Q: The target is a type II toxin-antitoxin system HicB family antitoxin from Bacteroidota, possibly just one domain of it.

Target sequence: MRKLRAIISKGPEDYGAWIEKFPGVYGAGETVAEAKKNLKEGLKLYVKHNEVPDWLKNKEYVVIYKYDSQSFLNYFKGIFTNAALERLSGINQRQINHYATGRKKPRPEQLKKLEIGIHKLAGELLAVEL

Starting minibinder: DEEEKERLFFKVGRVMRLYIEAEKDEELRRDLEVLKRIDRLLRRIIRDLREFVDSTGDDDDIEEFKHIINFLEPLRKELRELIKKQ

In silico complex, binder last:
């Protein structure tokens, strides 16, 4: 299965989206959700105007999203409270708020703590039966 | 420069958002001022992309950005034809 790596990034006034190493597919929006939606529309426009491989026409791929910290925190704030993110990552809630507002940019080790925390939760969730 | 490439990617994204909105919305497709604004933005971003191609020494960047330009130019041509019909 082919992977498309979509970059989601916070700019000064909006969010941008593009596919890494795949020129011609772009999205933007005032929210991460809007940018992701417009990225999908951009991909449809690209397929309409270009000769593309069958796997792209047939949607034989998965999209992997790489977020900067601000994009991640704002996109998932309806799911995770700052307290929940602290429990998952060990990062203080005030620091998480600074990352979410863009007041401070996390160091790579802080990004790794967030990633490890959410991946650990995902593993626990997969083991749940109801 | 990676910062300059990202700045250009943000600009392309903004213009494409406007283009797609106008393609989908009949009122926007009839609004000559909206169409002319999108045309000006496409012209500017294509120029900025060409300037990056001319100034960079990285062959992979040149190929990448020429591909972006080759994608955008037909879209602008279609837009300019729509403007002429108004």
């Amino acid at each position: 299965m082919r992977k498309l790596r979509a970059i989601i990034s916070k700019g000064p006034e909006d969010y941008g989206a593009w596919i890494e190493k795949f020129p011609g597919v772009y999205g933007a929006g005032e929210t991460v959700a809007e940018a992701k939606k417009n990225l999908k529309e951009g991909l449809k426009l690209y397929v309409k105007h270009n000769e593309v491989p069958d796997w792209l026409k047939n949607k034989e791929y998965v999209v992997i999203y790489k977020y900067d910290s601000q994009s991640f925190l704002n996109y998932f704030k309806g799911i995770f409270t700052n307290a929940a993110l602290e429990r998952l990552s060990g990062i203080n809630q005030r620091q998480i708020n600074h990352y979410a507002t863009g007041r401070k940019k996390p160091r790579p080790e802080q990004l790794k703590k967030l990633e490890i925390g959410i991946h650990k939760l995902a593993g626990e969730l997969l083991a749940v039966e109801l | 420069d990676e910062e300059e490439k990202e700045r250009l990617f943000f600009k392309v994204g903004r213009v494409m958002r406007l283009y797609i909105e106008a393609e989908k919305d009949e009122e926007l497709r009839r609004d000559l001022e909206v169409l002319k604004r999108i045309d000006r933005l496409l012209r500017r971003i294509i120029r900025d992309l060409r300037e990056f191609v001319d100034s960079t020494g990285d062959d992979d960047d040149i190929e990448e950005f020429k591909h972006i330009i080759n994608f955008l130019e037909p879209l602008r041509k279609e837009l300019r034809e729509l403007i002429k019909k108004q």

A: All structures and binding effects here are model predictions, and experiments might show something different.

Q: The first step is Ile38Val/His67Gln. Binder Ile38, in helix 3, has no lasting contact with the target, while His67, in helix 4, rests against target Pro23. What happens?

A: The pair is computed to be favorable and becomes the running best. Val38 stays out of the interface, Gln67 still meets Pro23, and binder Glu21 no longer sits close to target Glu34. Less repulsion between those acids may help, but neither substitution can be credited alone.

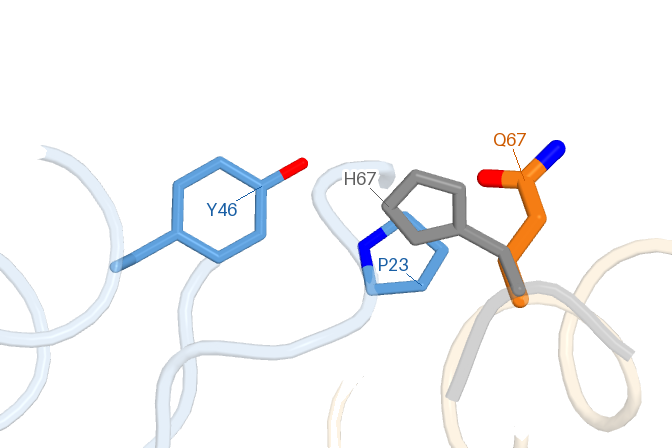
His67Gln is shown with target Pro23 and Tyr46, with the old side chain in gray, the new one in orange and target residues in blue. These views use one predicted model apiece and draw its polar contacts as dashes; a bond that most other predictions lack is treated as absent in the text.

Q: What about Glu6Leu/Gln67Gly? Binder Glu6, in helix 1, lies against target Trp18, and Gln67 against target Pro23.

A: This is predicted to be deleterious. Leu6 keeps the Trp18 contact, but Gly67 only grazes Pro23, and binder Glu21 again approaches target Glu34. Glycine removes packing surface and tends to weaken helices, which could explain the loss, though Leu6 may contribute.

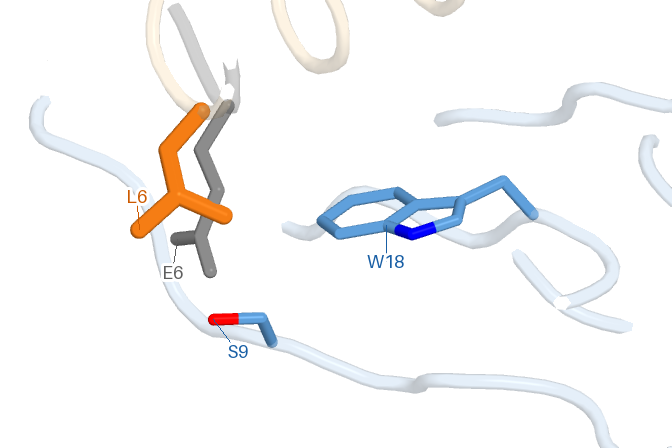
Glu6Leu is shown with target Ser9 and Trp18.

Q: Binder Glu64, in helix 4, also touches target Pro23. How does Glu64Trp fare?

A: The design is less likely to bind, by the model. Trp64 reaches target Lys21, Phe22 and Pro23 and hydrogen-bonds to target Tyr26. Farther along the helix, however, binder Leu75 leaves target Leu45, and binder Glu78 loses its hydrogen bond to target His49. The large ring may gain local contacts at the cost of seating the whole helix.

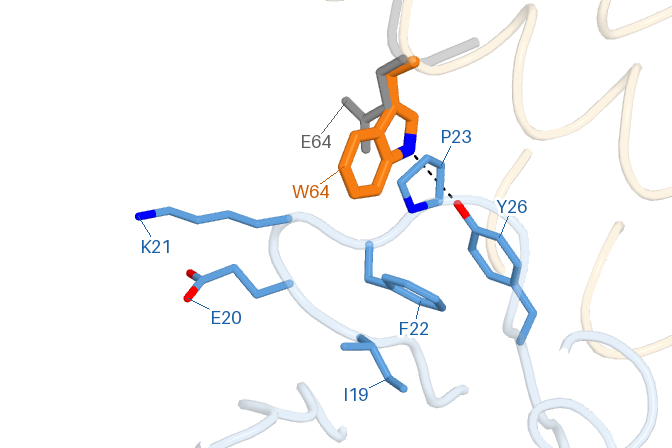
Glu64Trp is shown with target Lys21, Phe22, Pro23, Tyr26 and their neighbors.

Q: Binder Arg14, in helix 1, forms a salt bridge with Asp14 in a target loop. What does Arg14Thr do?

A: It is computed to be unfavorable. Thr14 only brushes target Asp14 and Ala28. Short and uncharged, threonine cannot replace the salt bridge, which is the likely cost.

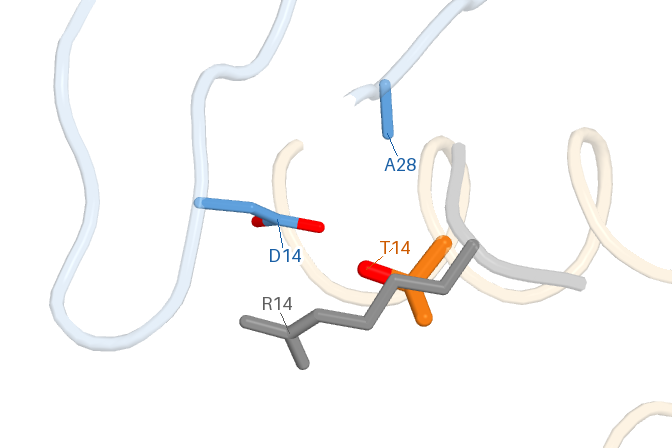
Arg14Thr is shown with target Asp14 and Ala28.

Q: Next comes Tyr19Lys/Leu75Tyr. Binder Tyr19, in helix 1, and Leu75, in helix 4, both contact target Leu45, and Leu75 also meets target His49.

A: The prediction is strongly deleterious, and the binder can no longer be placed reliably, so there are no new contacts to read. A charge beside the hydrophobic Leu45, a crowding ring at position 75, or both could be responsible.

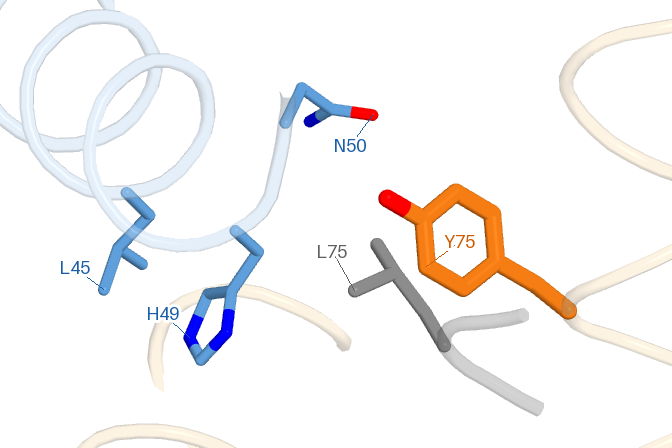
Leu75Tyr is shown with target Leu45, His49 and Asn50.

Q: And Leu75Met/Glu78Leu? Binder Leu75 sits against target Leu45 and His49, and Glu78, on the same helix, hydrogen-bonds to His49.

A: By the model, this pair is less likely to bind. Met75 holds on to Leu45 alone, and Leu78, which has no polar side-chain group, scarcely reaches His49. Giving up both interactions with that histidine plausibly hurts, though the two effects cannot be separated.

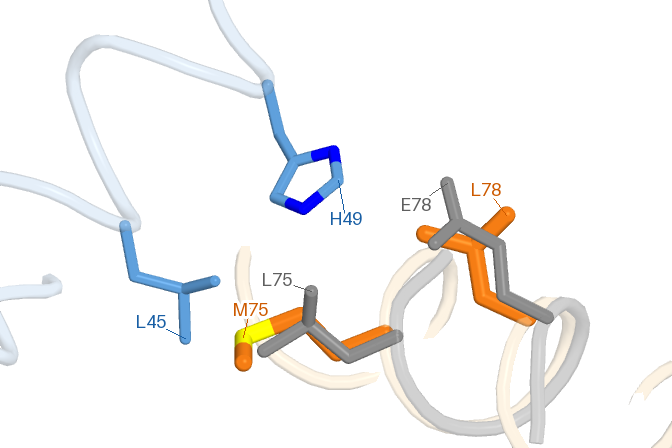
Leu75Met and Glu78Leu are shown with target Leu45 and His49.

Q: Binder Phe10, in helix 1, covers target Ser9, Lys10, Gly11, Tyr15, Gly16 and Trp18, mostly strand residues. What comes of Phe10His?

A: It is predicted to be beneficial and joins the running best. His10 gives up Gly11 and Tyr15 but keeps the rest and hydrogen-bonds to Ser9. Elsewhere, binder Ile20 meets target Leu45 as binder Leu75 leaves it. A flat ring with polar nitrogens probably suits this partly polar surface better than a purely hydrophobic one.

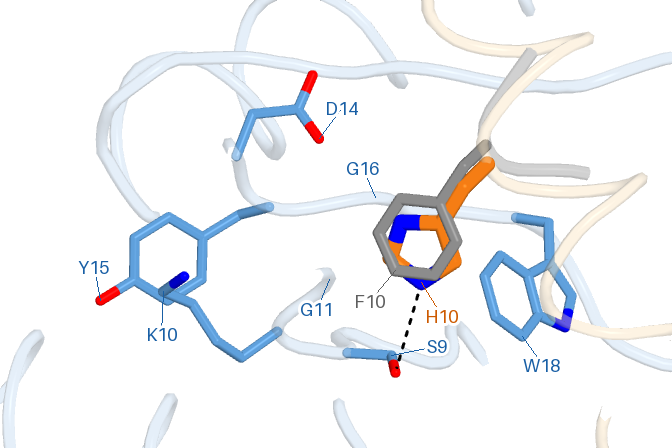
Phe10His is shown with target Ser9, Lys10, Gly11, Asp14, Tyr15, Gly16 and Trp18.

Q: Binder Glu6 still leans on target Trp18. What is the effect of Glu6Ser?

A: The substitution is computed to be unfavorable. Ser6 makes only glancing contact with target Ser9 and Trp18. Glutamate's longer carbon chain can lie along the tryptophan ring, and serine seems too short to do so.

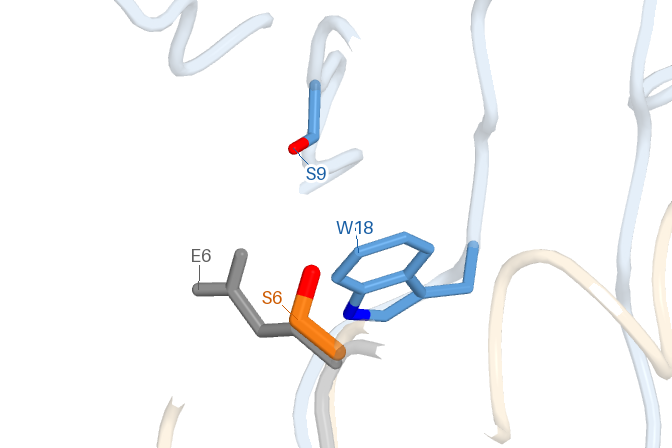
Glu6Ser is shown with target Ser9 and Trp18.

Q: Now consider Gly13Thr/Glu78Tyr. Binder Gly13, in helix 1, skims target Tyr26, Gly27 and Ala28, while Glu78 hydrogen-bonds to target His49.

A: The pair is predicted to be neutral, so the running best stands. Thr13 contacts target Gly16 and Tyr26, Tyr78 finds no stable partner, and the binder shifts. Binder Glu6 gains a hydrogen bond to target Ser9 but nears the like-charged target Asp68, and binder Tyr19 leaves target Leu45. Gains and losses may cancel.

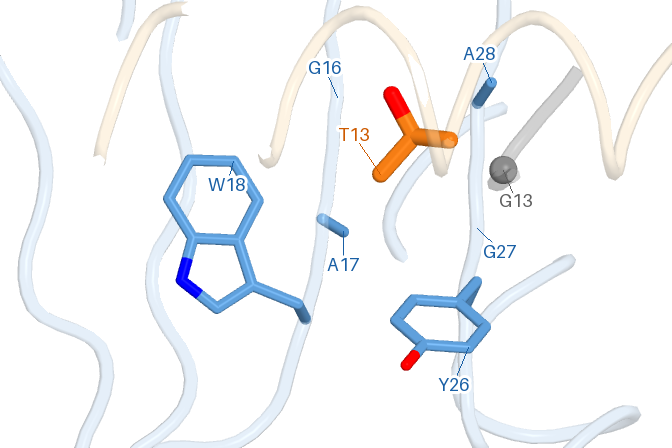
Gly13Thr is shown with target Gly16, Ala17, Trp18, Tyr26, Gly27 and Ala28.

Q: What about Gly13Gln/Arg17Ile? Binder Gly13 lies just over the target strand from Tyr26 to Ala28, and Arg17, one turn along, forms a salt bridge with target Glu34.

A: This design is far less likely to bind, by the model, and no dependable arrangement of the complex emerges. Glutamine may be too long for a gap that admits threonine with a shift, and isoleucine cannot pair with Glu34. Either or both could be the cause.

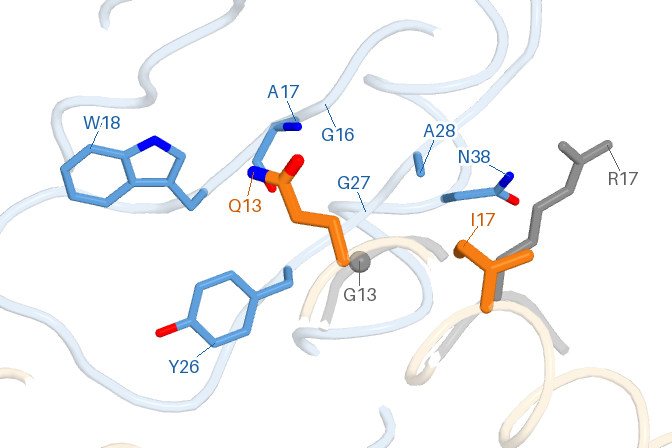
Gly13Gln and Arg17Ile are shown with target Gly16, Trp18, Tyr26, Gly27, Ala28 and Asn38.

Q: How does Arg14Ala/Gln67Met do? Binder Arg14 rests against target Asp14 and pairs with its charge, and Gln67 touches target Pro23.

A: The computed effect is unfavorable. Met67 preserves the Pro23 contact, but Ala14 hardly reaches target Asp14 or Ala28. Since Arg14Thr alone is also predicted to be deleterious, the missing salt bridge is the likelier cause.

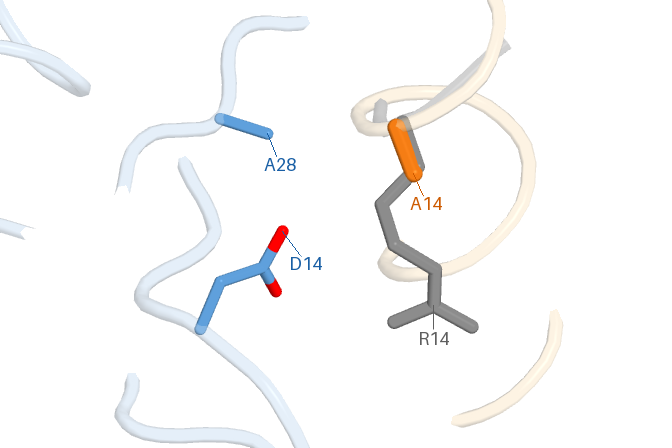
Arg14Ala is shown with target Asp14 and Ala28.

Q: Then there is Met16Phe/Lys24Gln, both in helix 1. Binder Met16 lightly touches target Tyr26 and Leu45, and Lys24 makes a salt bridge with target Glu41.

A: The model finds it about as likely to bind as the running best, and it is not kept. Phe16 settles against Tyr26, while Gln24 hydrogen-bonds to Glu41. Binder Phe71 gains target Leu45, and binder His10 gains target Tyr15 but loses its hydrogen bond to target Ser9. Added packing may offset the weaker polar interactions.

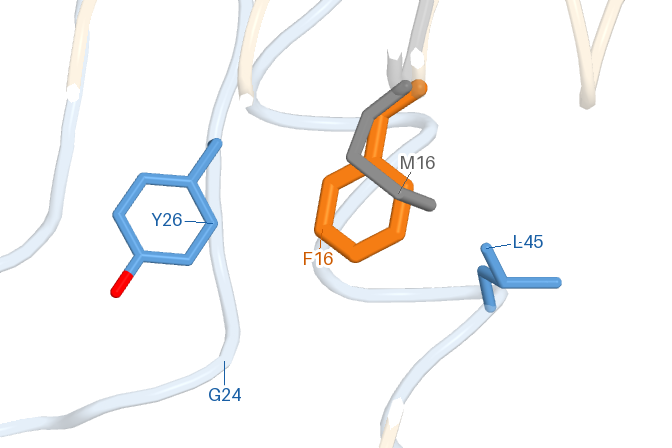
Met16Phe is shown with target Gly24, Tyr26 and Leu45.

Q: Binder Ile68, in helix 4, nestles against target Pro23 and Tyr26. What happens with Ile68Tyr?

A: It is computed to be strongly unfavorable, leaving the binder's placement uncertain. With only one substitution, the loss traces to this position. Isoleucine probably fills a snug hydrophobic space that cannot take tyrosine's longer ring and hydroxyl.

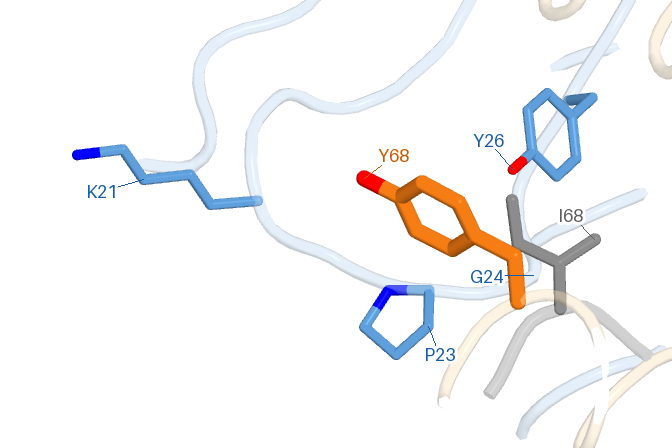
Ile68Tyr is shown with target Lys21, Pro23, Gly24 and Tyr26.

Q: What about Glu23Arg/Phe71Leu? Binder Glu23, in helix 1, forms a salt bridge with target Lys48, and Phe71, in helix 4, lies against target Gly24 and Tyr46.

A: Together they are predicted to be deleterious. Arg23 has no persistent target contact, while Leu71 keeps both of phenylalanine's partners. Arginine brings a positive charge toward Lys48, and leucine offers less flat surface than a ring, so either could contribute.

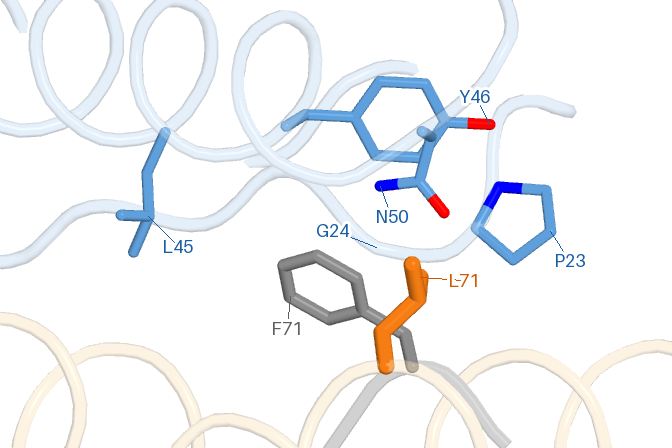
Phe71Leu is shown with target Pro23, Gly24, Leu45, Tyr46 and Asn50.

Q: And Glu23Gln/Phe71Tyr, again starting from binder Glu23 paired with target Lys48 and binder Phe71 against target Gly24 and Tyr46?

A: This design is more likely to bind, by the model, and becomes the running best. Gln23 makes no regular target contact. Tyr71 keeps Gly24 and Tyr46, adds target Asn50 and hydrogen-bonds to the Tyr46 backbone, while binder Arg17 gains target Asn38. Keeping the ring and adding a hydroxyl is a plausible benefit, although neither substitution is tested alone. The Lys48 salt bridge appears dispensable here.

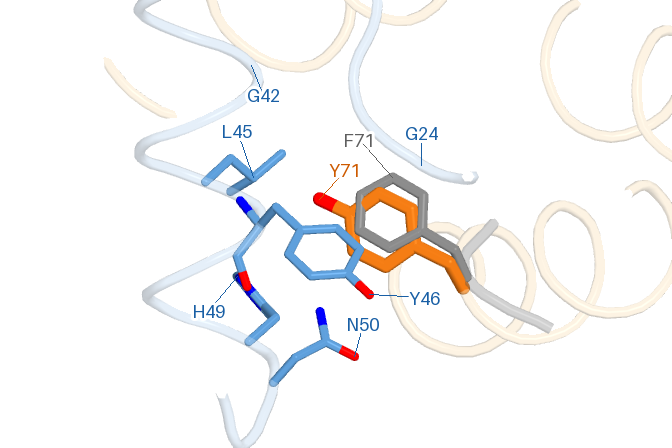
Phe71Tyr is shown with target Gly24, Gly42, Leu45, Tyr46, His49 and Asn50.

Q: What does Arg17Lys/Arg44Lys do? Binder Arg17 pairs with target Glu34 and touches target Asn38, while Arg44, in helix 3, stays clear of the target.

A: The predicted effect is neutral, and the running best is unchanged. Lys17 keeps the salt bridge but not the Asn38 contact, and Lys44 remains outside the interface. Positive charge at position 17 seems to matter more than which residue supplies it.

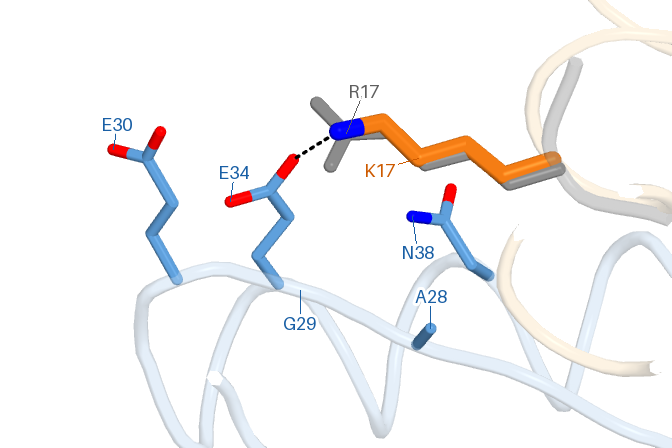
Arg17Lys is shown with target Ala28, Gly29, Glu30, Glu34 and Asn38.

Q: Which design is best overall?

A: The one carrying Phe10His/Glu23Gln/Ile38Val/His67Gln/Phe71Tyr. By the model, it is far more likely to bind than the start, and its interface is predicted with confidence.

Final sequence: DEEEKERLFHKVGRVMRLYIEAQKDEELRRDLEVLKRVDRLLRRIIRDLREFVDSTGDDDDIEEFKQIINYLEPLRKELRELIKKQ

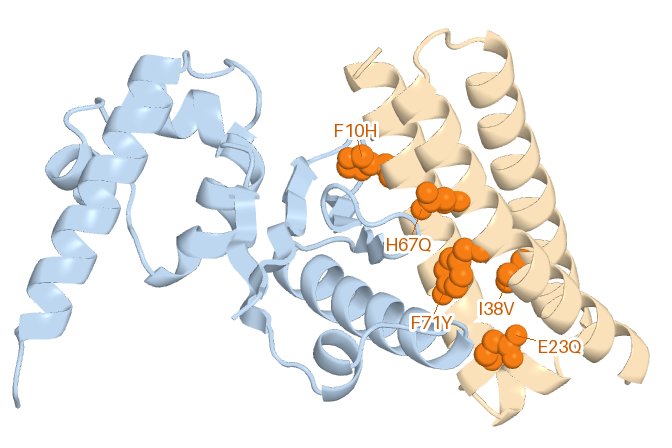
The final complex is shown with the target in pale blue, the binder in pale orange and the side chains that differ from the start as orange spheres.

Q: What does this target want from a binder?

A: The predictions favor an interface carried by binder helices 1 and 4. In helix 1, they favor histidine at 10 beside target Ser9, and enough length at 6 to reach target Trp18. Arg14 and a positive residue at 17 complement target Asp14 and Glu34, while a polar partner at 24 meets target Glu41. Binder Phe9 and Val12, never varied, cover target Tyr26, and binder Tyr19 and Ile20 cover target Leu45.

In helix 4, they favor compact, hydrophobic Ile68 against target Pro23 and Tyr26, with Glu64 and Gln67 alongside. Binder Tyr71 reaches the target Tyr46 backbone, and binder Leu75 and Glu78 engage target His49. Support for Gln67, Tyr71, Leu75 and Glu78 comes only from paired substitutions.

The predictions disfavor large rings at binder positions 64 and 68, serine at 6 and short, uncharged residues at 14. With less certainty about the cause, they also argue against a long side chain at 13, isoleucine at 17, lysine at 19, glycine at 67 and tyrosine at 75. Extra contacts at one position are not enough if the rest of the interface loosens.